# Designing a minibinder against a thymidylate synthase

A tryptophan, its broad indole ring next in sequence to a tyrosine, was the landmark of this site on thymidylate synthase from an unclassified Synechococcus. The target sequence may represent a single domain of the enzyme.

Target: MVDLLPPALADGSGGVSQVLEDRESALQRRRDAEVLLAQFVRGQMTRHYWGHFAASLEDLGLLTGEHLEARVERGDGYSRLWLMPRRGGEAFLADVRLRGDRLERRLCRGDASSAAQGPSLGCPAGWNEFAAEEISNTWN

Starting binder, 83 residues: QSDDLIDVRVELLDEDGDIIETIDIPMDKKAFKKMSKKRIANFALDMADEYDVEPDKFIFDTPDGGKIRLTHDGDDVDVEFDL

The two are predicted to dock like this:
């Protein structure tokens, strides 16, 4: 019996084409994560002013994709969304918290292996704060 | 029997005053009627910051047909309720 290989395996390429496809997939996952973080921030701002922060993405009517596991933290005057990769890679955090009578938001991304959970005022150690910046292109 | 949730419609405007996005924000009707002007202003300012727009680009339409706008009066930001 002859087994049929998937087209990607039959291609047999592990060179430049595969590297570009892997980079494109990672960039898309980052973009998807950043959209979800923004949706979380906007939803939690609404929930805070008209009640209390939501306890879950489901309460906000939001879903994560198959590549990321979501966890919502809620404490006194703050809420956080952790997006952790199921198969390794980049992780993300949105922090919405009360400062005085206004809300502040902070967005972070970094290596999932260094995540520390809890009511931190900043990004986890080794992570970077971002403002939805585009990934720099180094080609010239 | 009244629904406890209402939709406040947020209209985001461009430089020319055209609506480029309309967002319905569900909120508790009873809580909305009890909100102070300051809390409404803070909500609107936080939303304007989140969308990275000037506060006067947000217009909140209330279920009773009114509008909520943010304006500058010198150094102050005011909330206006238009009926």
């Amino acid at each position: 019996m002859v087994d049929l290989l998937p087209p990607a395996l039959a291609d047999g390429s592990g060179g430049v084409s595969q590297v570009l496809e892997d980079r494109e997939s990672a960039l898309q996952r980052r973009r998807d994560a950043e959209v979800l973080l923004a949706q979380f921030v906007r939803g939690q701002m609404t929930r805070h002013y008209w009640g209390h922060f939501a306890a879950s993405l489901e309460d906000l009517g939001l879903l994560t994709g198959e590549h990321l596991e979501a966890r919502v933290e809620r404490g006194d005057g703050y809420s956080r969304l952790w997006l952790m990769p199921r198969r390794g890679g980049e992780a993300f955090l949105a922090d919405v918290r009360l400062r005085g009578d206004r809300l502040e938001r902070r967005l972070c991304r970094g290596d999932a292996s260094s995540a520390a959970q809890g009511p931190s005022l900043g990004c986890p150690a080794g992570w970077n704060e971002f403002a939805a910046e585009e990934i720099s292109n180094t080609w010239n | 029997q009244s629904d406890d949730l209402i939709d406040v419609r947020v209209e985001l405007l461009d430089e020319d005053g055209d609506i480029i996005e309309t967002i319905d924000i569900p909120m508790d009707k009873k809580a909305f009627k009890k909100m102070s002007k300051k809390r409404i202003a803070n909500f609107a300012l936080d939303m304007a910051d989140e969308y990275d727009v000037e506060p006067d680009k947000f217009i909140f339409d209330t279920p009773d047909g009114g509008k909520i706008r943010l304006t500058h009066d010198g150094d102050d930001v005011d909330v206006e309720f238009d009926l």

Structures and outcomes alike were computed, so every verdict reflects a model's prediction and not an experiment.

At the start, binder M27, F32, M35 and F43 lay against the target's tryptophan, W50. The binder's second helix ran past target Y49 and formed salt bridges with target D101, R102, R42 and R105. All substitutions below were in the binder, and each trial was compared with the working design, the best up to that point.

## Trial 1: M27H, N42L and E50Q

Binder M27 touched target W50, binder N42 hydrogen-bonded to target D101, and binder E50 paired with target R42 and R105. The variant scored below the starting design. H27 gained a hydrogen bond to the backbone of target W50, but L42 and Q50 gave up the D101 bonds and the salt bridges, respectively. Those losses may have mattered, though no substitution was isolated.

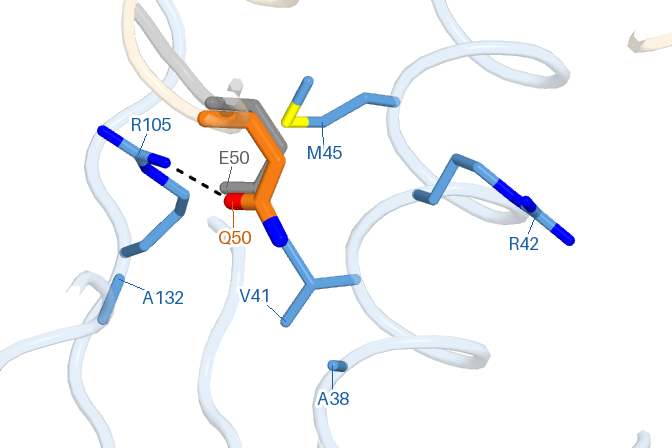
E50Q near target R42 and R105, with the old side chain gray, the new one orange and target residues blue. Each close-up shows one of several predicted models, with close polar atoms joined by dashes; some don't hold up in repeat predictions, and the text doesn't count them.

## Trial 2: E50A

Besides its salt bridges, binder E50 had contact with target V41. The calculation favored alanine, and this became the working design. The binder shifted: the backbone of A50 hydrogen-bonded to target R42 and R105, while binder L5 and P26 reached target W50. A small side chain probably allowed a closer approach, worth more than the charge pairs.

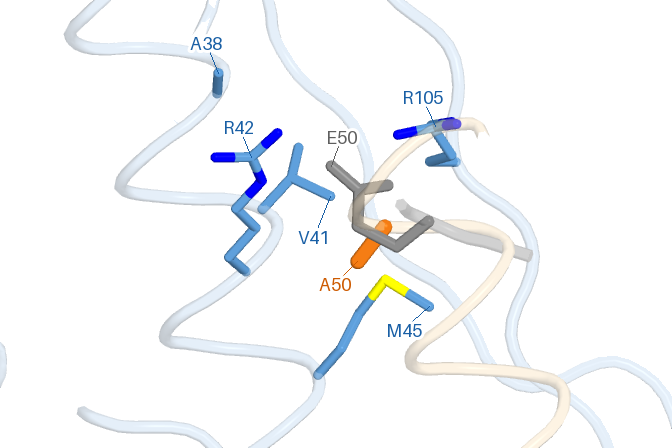
E50A with target V41, R42, M45 and R105.

## Trial 3: L5T, F43L and Y51H

Binder L5, F43 and Y51 rested on target W50, Y49 and the R42/W139 pair, respectively. The modelled interaction became much weaker. T5 only grazed the tryptophan, L43 lost a backbone hydrogen bond to the tyrosine, and H51 no longer covered the arginine. Reduced hydrophobic surface was a plausible cause, but the three effects could not be separated.

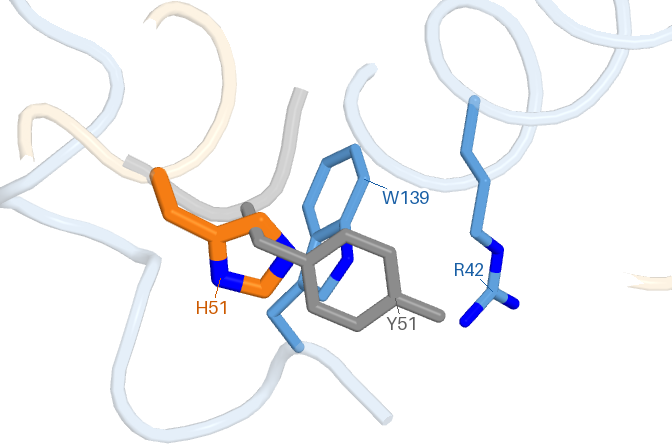
Y51H with target R42 and W139.

## Trial 4: M27F

Binder M27, on the second strand, lay against target Y49 and W50. Phenylalanine scored about level, and methionine stayed. The ring kept both contacts and added target T46, while binder D46 and A50 left target M45. Either hydrophobic side chain apparently served here.

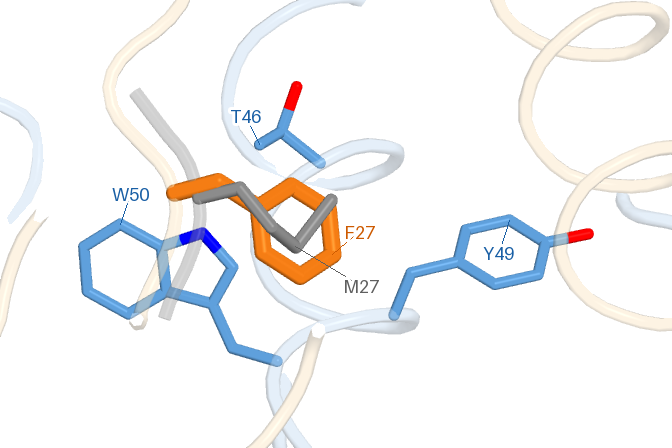
M27F with target T46, Y49 and W50.

## Trial 5: P26F, M47Y and D52W

Binder P26 hydrogen-bonded through its backbone to target W50, binder M47 brushed target T46, and binder D52 sat near the like-charged target E133. This set was strongly disfavored by the calculation. Y47 reached target M45 and W52 met target A132 and E133, but F26 lost the backbone bond. That loss, or crowding by three large rings, may have outweighed the gains.

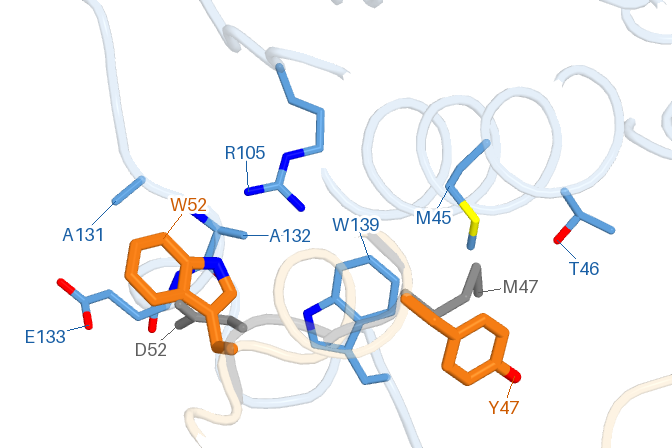
D52W and M47Y with target M45, T46, A132 and E133.

## Trial 6: Y51V

Binder Y51 leaned on target R42 and W139. With valine, the design scored far below the working design. The short side chain hardly reached the arginine, and the binder moved, pulling its L5 and P26 off target W50. The tyrosine ring, well suited to lying along an arginine, probably anchored this end of the helix.

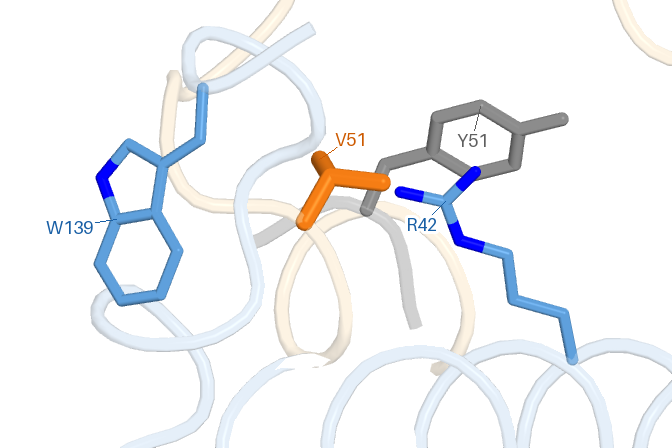
Y51V with target R42 and W139.

## Trial 7: D49S

Binder D49 formed a salt bridge with target R102 and a backbone hydrogen bond with target R105. The predicted interaction hardly changed, and aspartate was retained. Serine kept the backbone bond and added another hydrogen bond to R105, perhaps offsetting the lost charge pair.

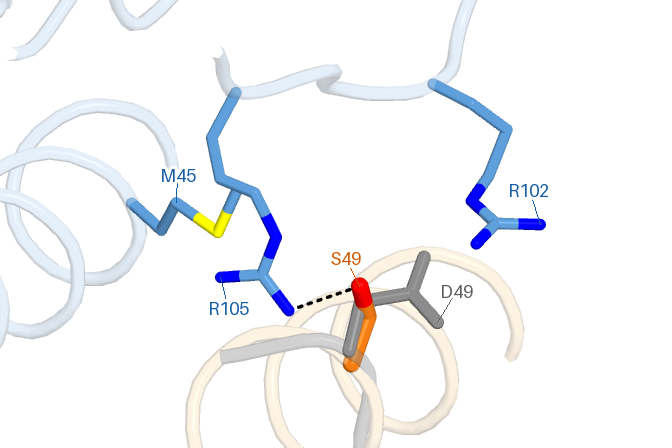
D49S with target R102 and R105.

## Trial 8: M35H, D49N and A50L

Binder M35 touched target Y49, binder D49 paired with target R102, and binder A50 nestled against target R42 and M45. The calculation strongly disfavored the combination. H35 bonded to the backbone of target Y49, and L50 spread over target V41, R42, R105 and W139. However, the binder shifted, and positions 49 and 50 lost their backbone hydrogen bonds. Leucine's bulk was a plausible but unproven cause.

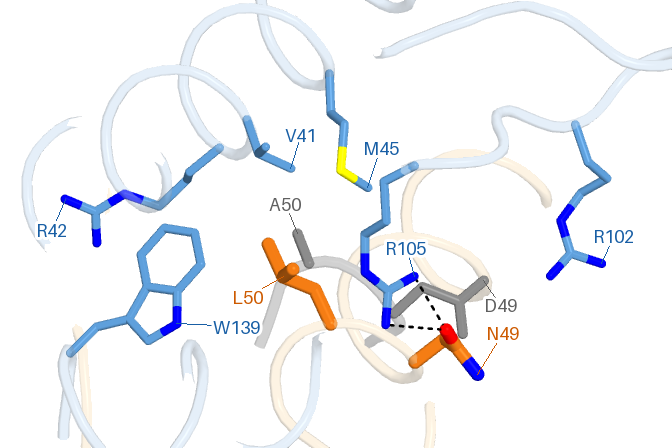
A50L and D49N with target V41, R42, R102, R105 and W139.

## Trial 9: I23V

Binder I23 made only glancing contact with target W139. The score stayed about where it was, so the substitution was not kept. Valine settled against that tryptophan, but this peripheral contact seemed to contribute little.

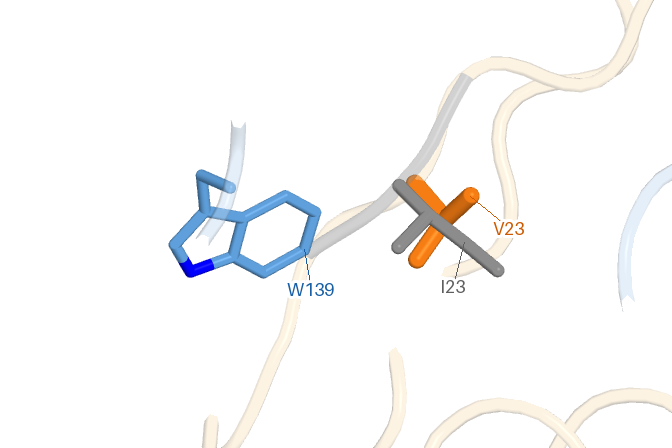
I23V with target W139.

## Trial 10: A50Q

The backbone of binder A50 was hydrogen-bonded to target R42 and R105. Glutamine made the modelled interaction much weaker. It touched target V41 and M45 and bonded to R105, but the backbone bonds vanished and binder L5 and P26 left target W50. Like the original glutamate, this longer side chain probably prevented the close fit that alanine allowed.

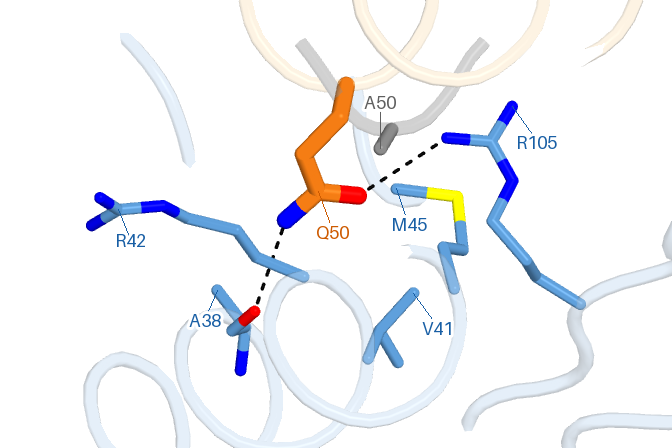
A50Q with target V41, R42, M45 and R105.

## Trial 11: F43V

Binder F43, in the second helix, pressed on target Y49 and hydrogen-bonded to it through the backbone. The variant fell far below the working design. No reliable bound arrangement was predicted, so new contacts could not be read. Valine may have left a cavity, and its branched shape also suits helices poorly.

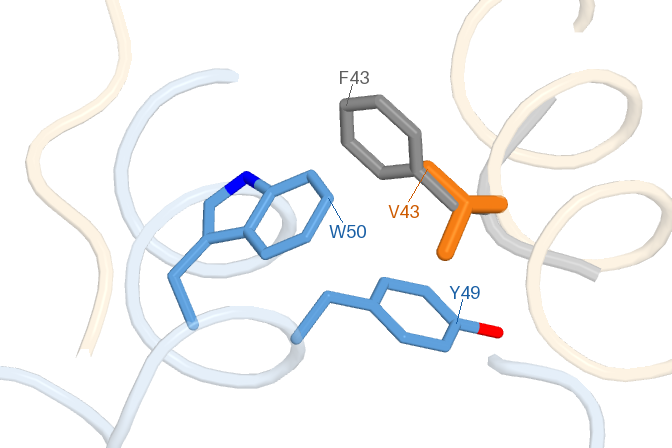
F43V with target Y49 and W50.

## Trial 12: A31V

Binder A31, in the first helix, sat against target W50. Valine was disfavored by the calculation. It still touched the indole, but binder D28 no longer did, suggesting that even a little extra bulk disturbed the fit.

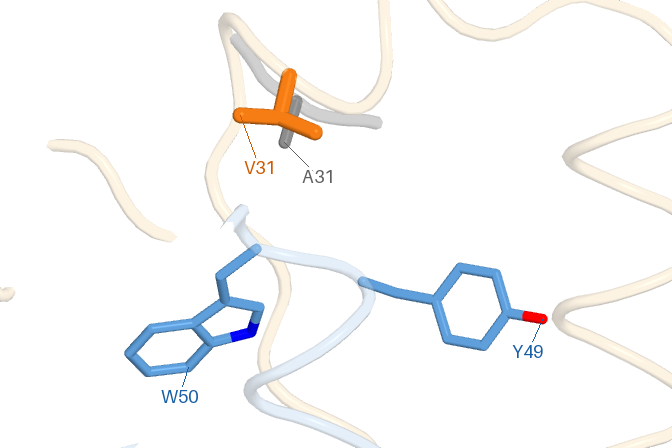
A31V with target Y49 and W50.

## Trial 13: A31W

The same binder alanine, lying against target W50, was replaced by tryptophan. The predicted interaction weakened sharply. The two tryptophans touched, but the binder shifted and its L5 and P26 lost that target ring. Together with valine, this suggested a space with room for only a small side chain.

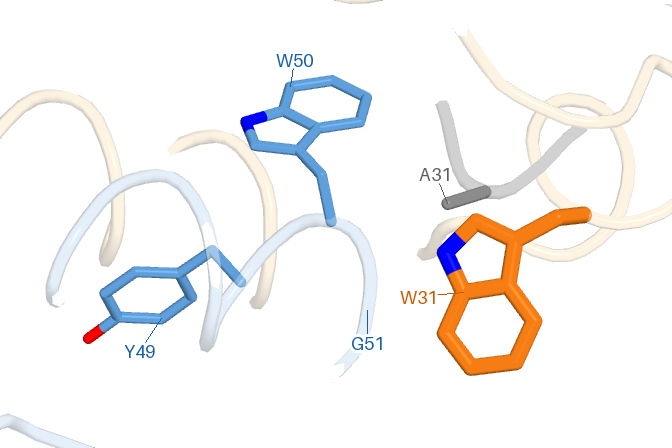
A31W with target Y49, W50 and G51.

## Trial 14: V10G, M27F and D61Y

Binder M27 contacted target Y49 and W50, whereas binder V10 and D61, on other strands, had no lasting target contact. The trio scored above the working design and replaced it. Binder F27, F32 and M35 gathered on target W50, and binder L5 reached target R47, although binder D49 lost its salt bridge with target R102.

M27F alone had been neutral, so the gain presumably needed one or both of the other substitutions. Neither G10 nor Y61 made steady contact with the target, leaving their role unexplained.

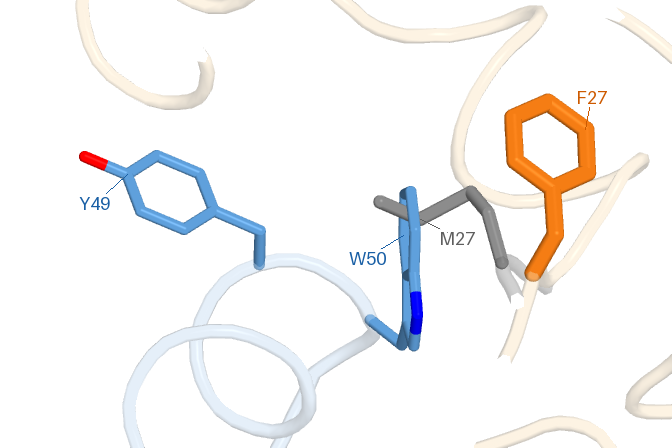
M27F with target Y49 and W50.

## Trial 15: D52G, V53A and D76T

Binder D52 now paired with target R105 while remaining near target E133, and binder V53 and D76 had no persistent target contact. The modelled interaction got weaker. G52 merely skimmed target S136, and A53 and T76 remained off the interface. The binder also lost its P26 backbone bond and F32 contact with target W50, which may have contributed.

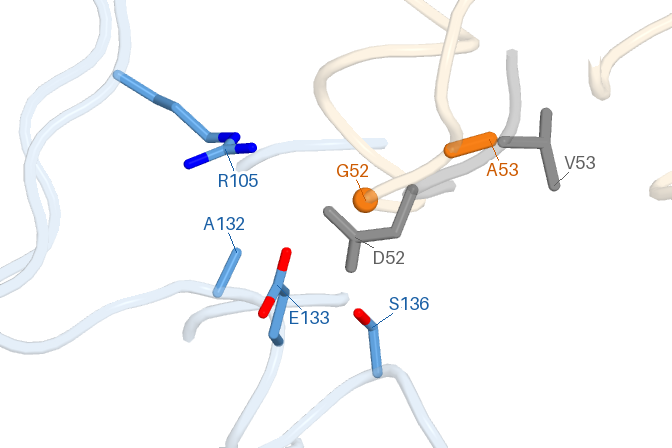
D52G and V53A with target R105, E133 and S136.

## Trial 16: R39F

Binder R39 lay along target Y49. Phenylalanine was heavily disfavored in the calculation. It scarcely met the tyrosine, and binder F32 and M35 came away from target W50. Arginine's long, flexible chain probably fitted where a rigid ring could not.

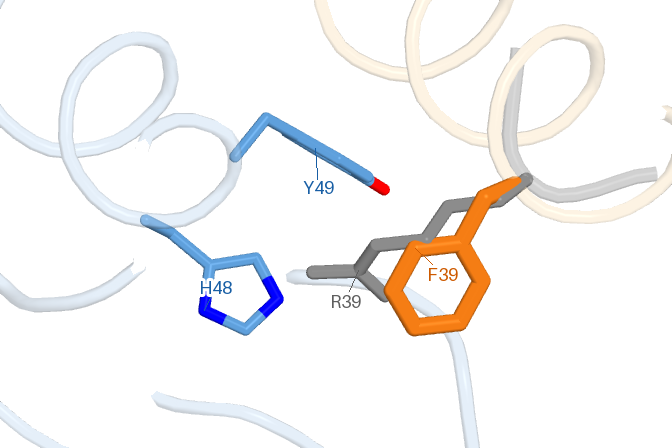
R39F with target H48 and Y49.

## Trial 17: D52G

Binder D52, between target R105 and E133, was now changed alone. The calculation showed no clear preference, and aspartate stayed. Glycine just brushed target S136, so losing an attraction and a repulsion together may have cancelled out. The decline in trial 15 therefore probably involved V53A or D76T.

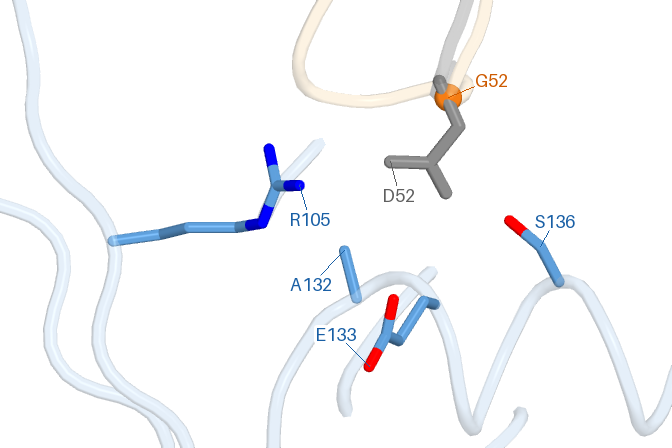
D52G with target R105, E133 and S136.

## Trial 18: D4K

Binder D4, in the N-terminal loop, had no stable contact with the target. Reversing its charge left the score essentially unchanged, and the substitution was dropped. Lysine found no partner either, consistent with a position outside the interface.

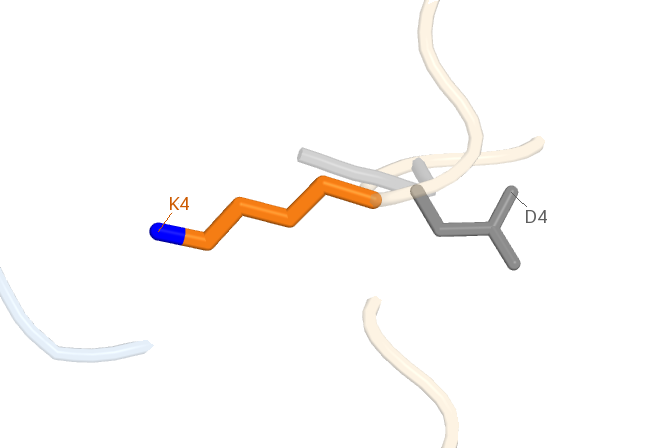
D4K, with no target residue close enough to be drawn.

## Trial 19: D24Y

Binder D24, on the second strand, likewise had no regular target contact. Tyrosine scored on a par with aspartate and was not adopted. The ring also failed to engage the target, which likely explained the tie.

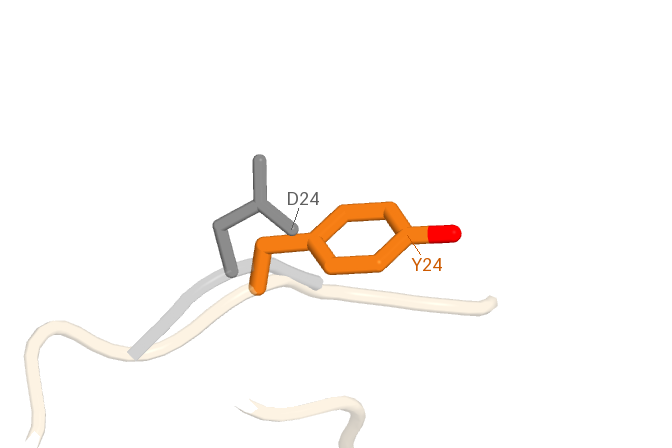
D24Y, with no target residue close enough to be drawn.

## The final design

The best design overall came from trial 14 and carried V10G, M27F, E50A and D61Y. It scored far above the start, with a confidently predicted interface.

Final binder: QSDDLIDVRGELLDEDGDIIETIDIPFDKKAFKKMSKKRIANFALDMADAYDVEPDKFIFYTPDGGKIRLTHDGDDVDVEFDL

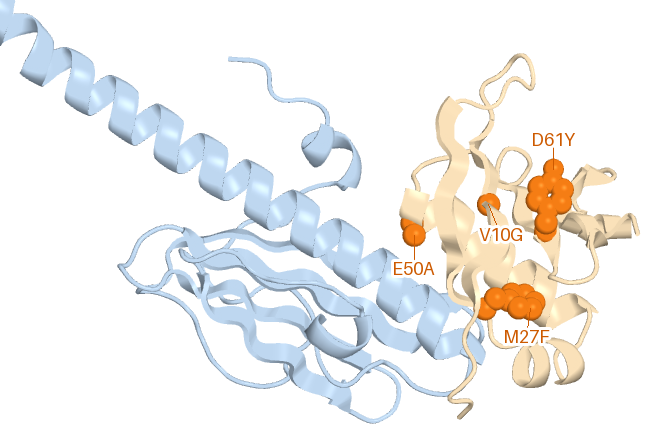
The final complex, with the target pale blue, the binder pale orange and side chains that differ from the start as orange spheres.

## What this target wanted

The predictions favored a close, mostly hydrophobic fit around target W50, supplied by binder L5, F27, F32 and M35, with a backbone hydrogen bond from binder P26. Binder position 27 accepted methionine or phenylalanine, while position 31 did best as alanine. Against target Y49, the calculation preferred the binder's aromatic F43 and flexible R39.

Near target R42 and R105, it favored alanine at binder position 50, whose backbone bonded to both arginines, and tyrosine at position 51. Binder K38, N42 and D46 provided polar contacts to target D101, R102 and L103, though none was tested alone. The charges at binder positions 49 and 52 each appeared dispensable.

The changes to avoid, by these predictions, were added bulk at binder positions 31 and 50, valine in place of the rings at 43 and 51, and phenylalanine at 39. New contacts were a poor guide when they came at the expense of the modelled fit around target W50.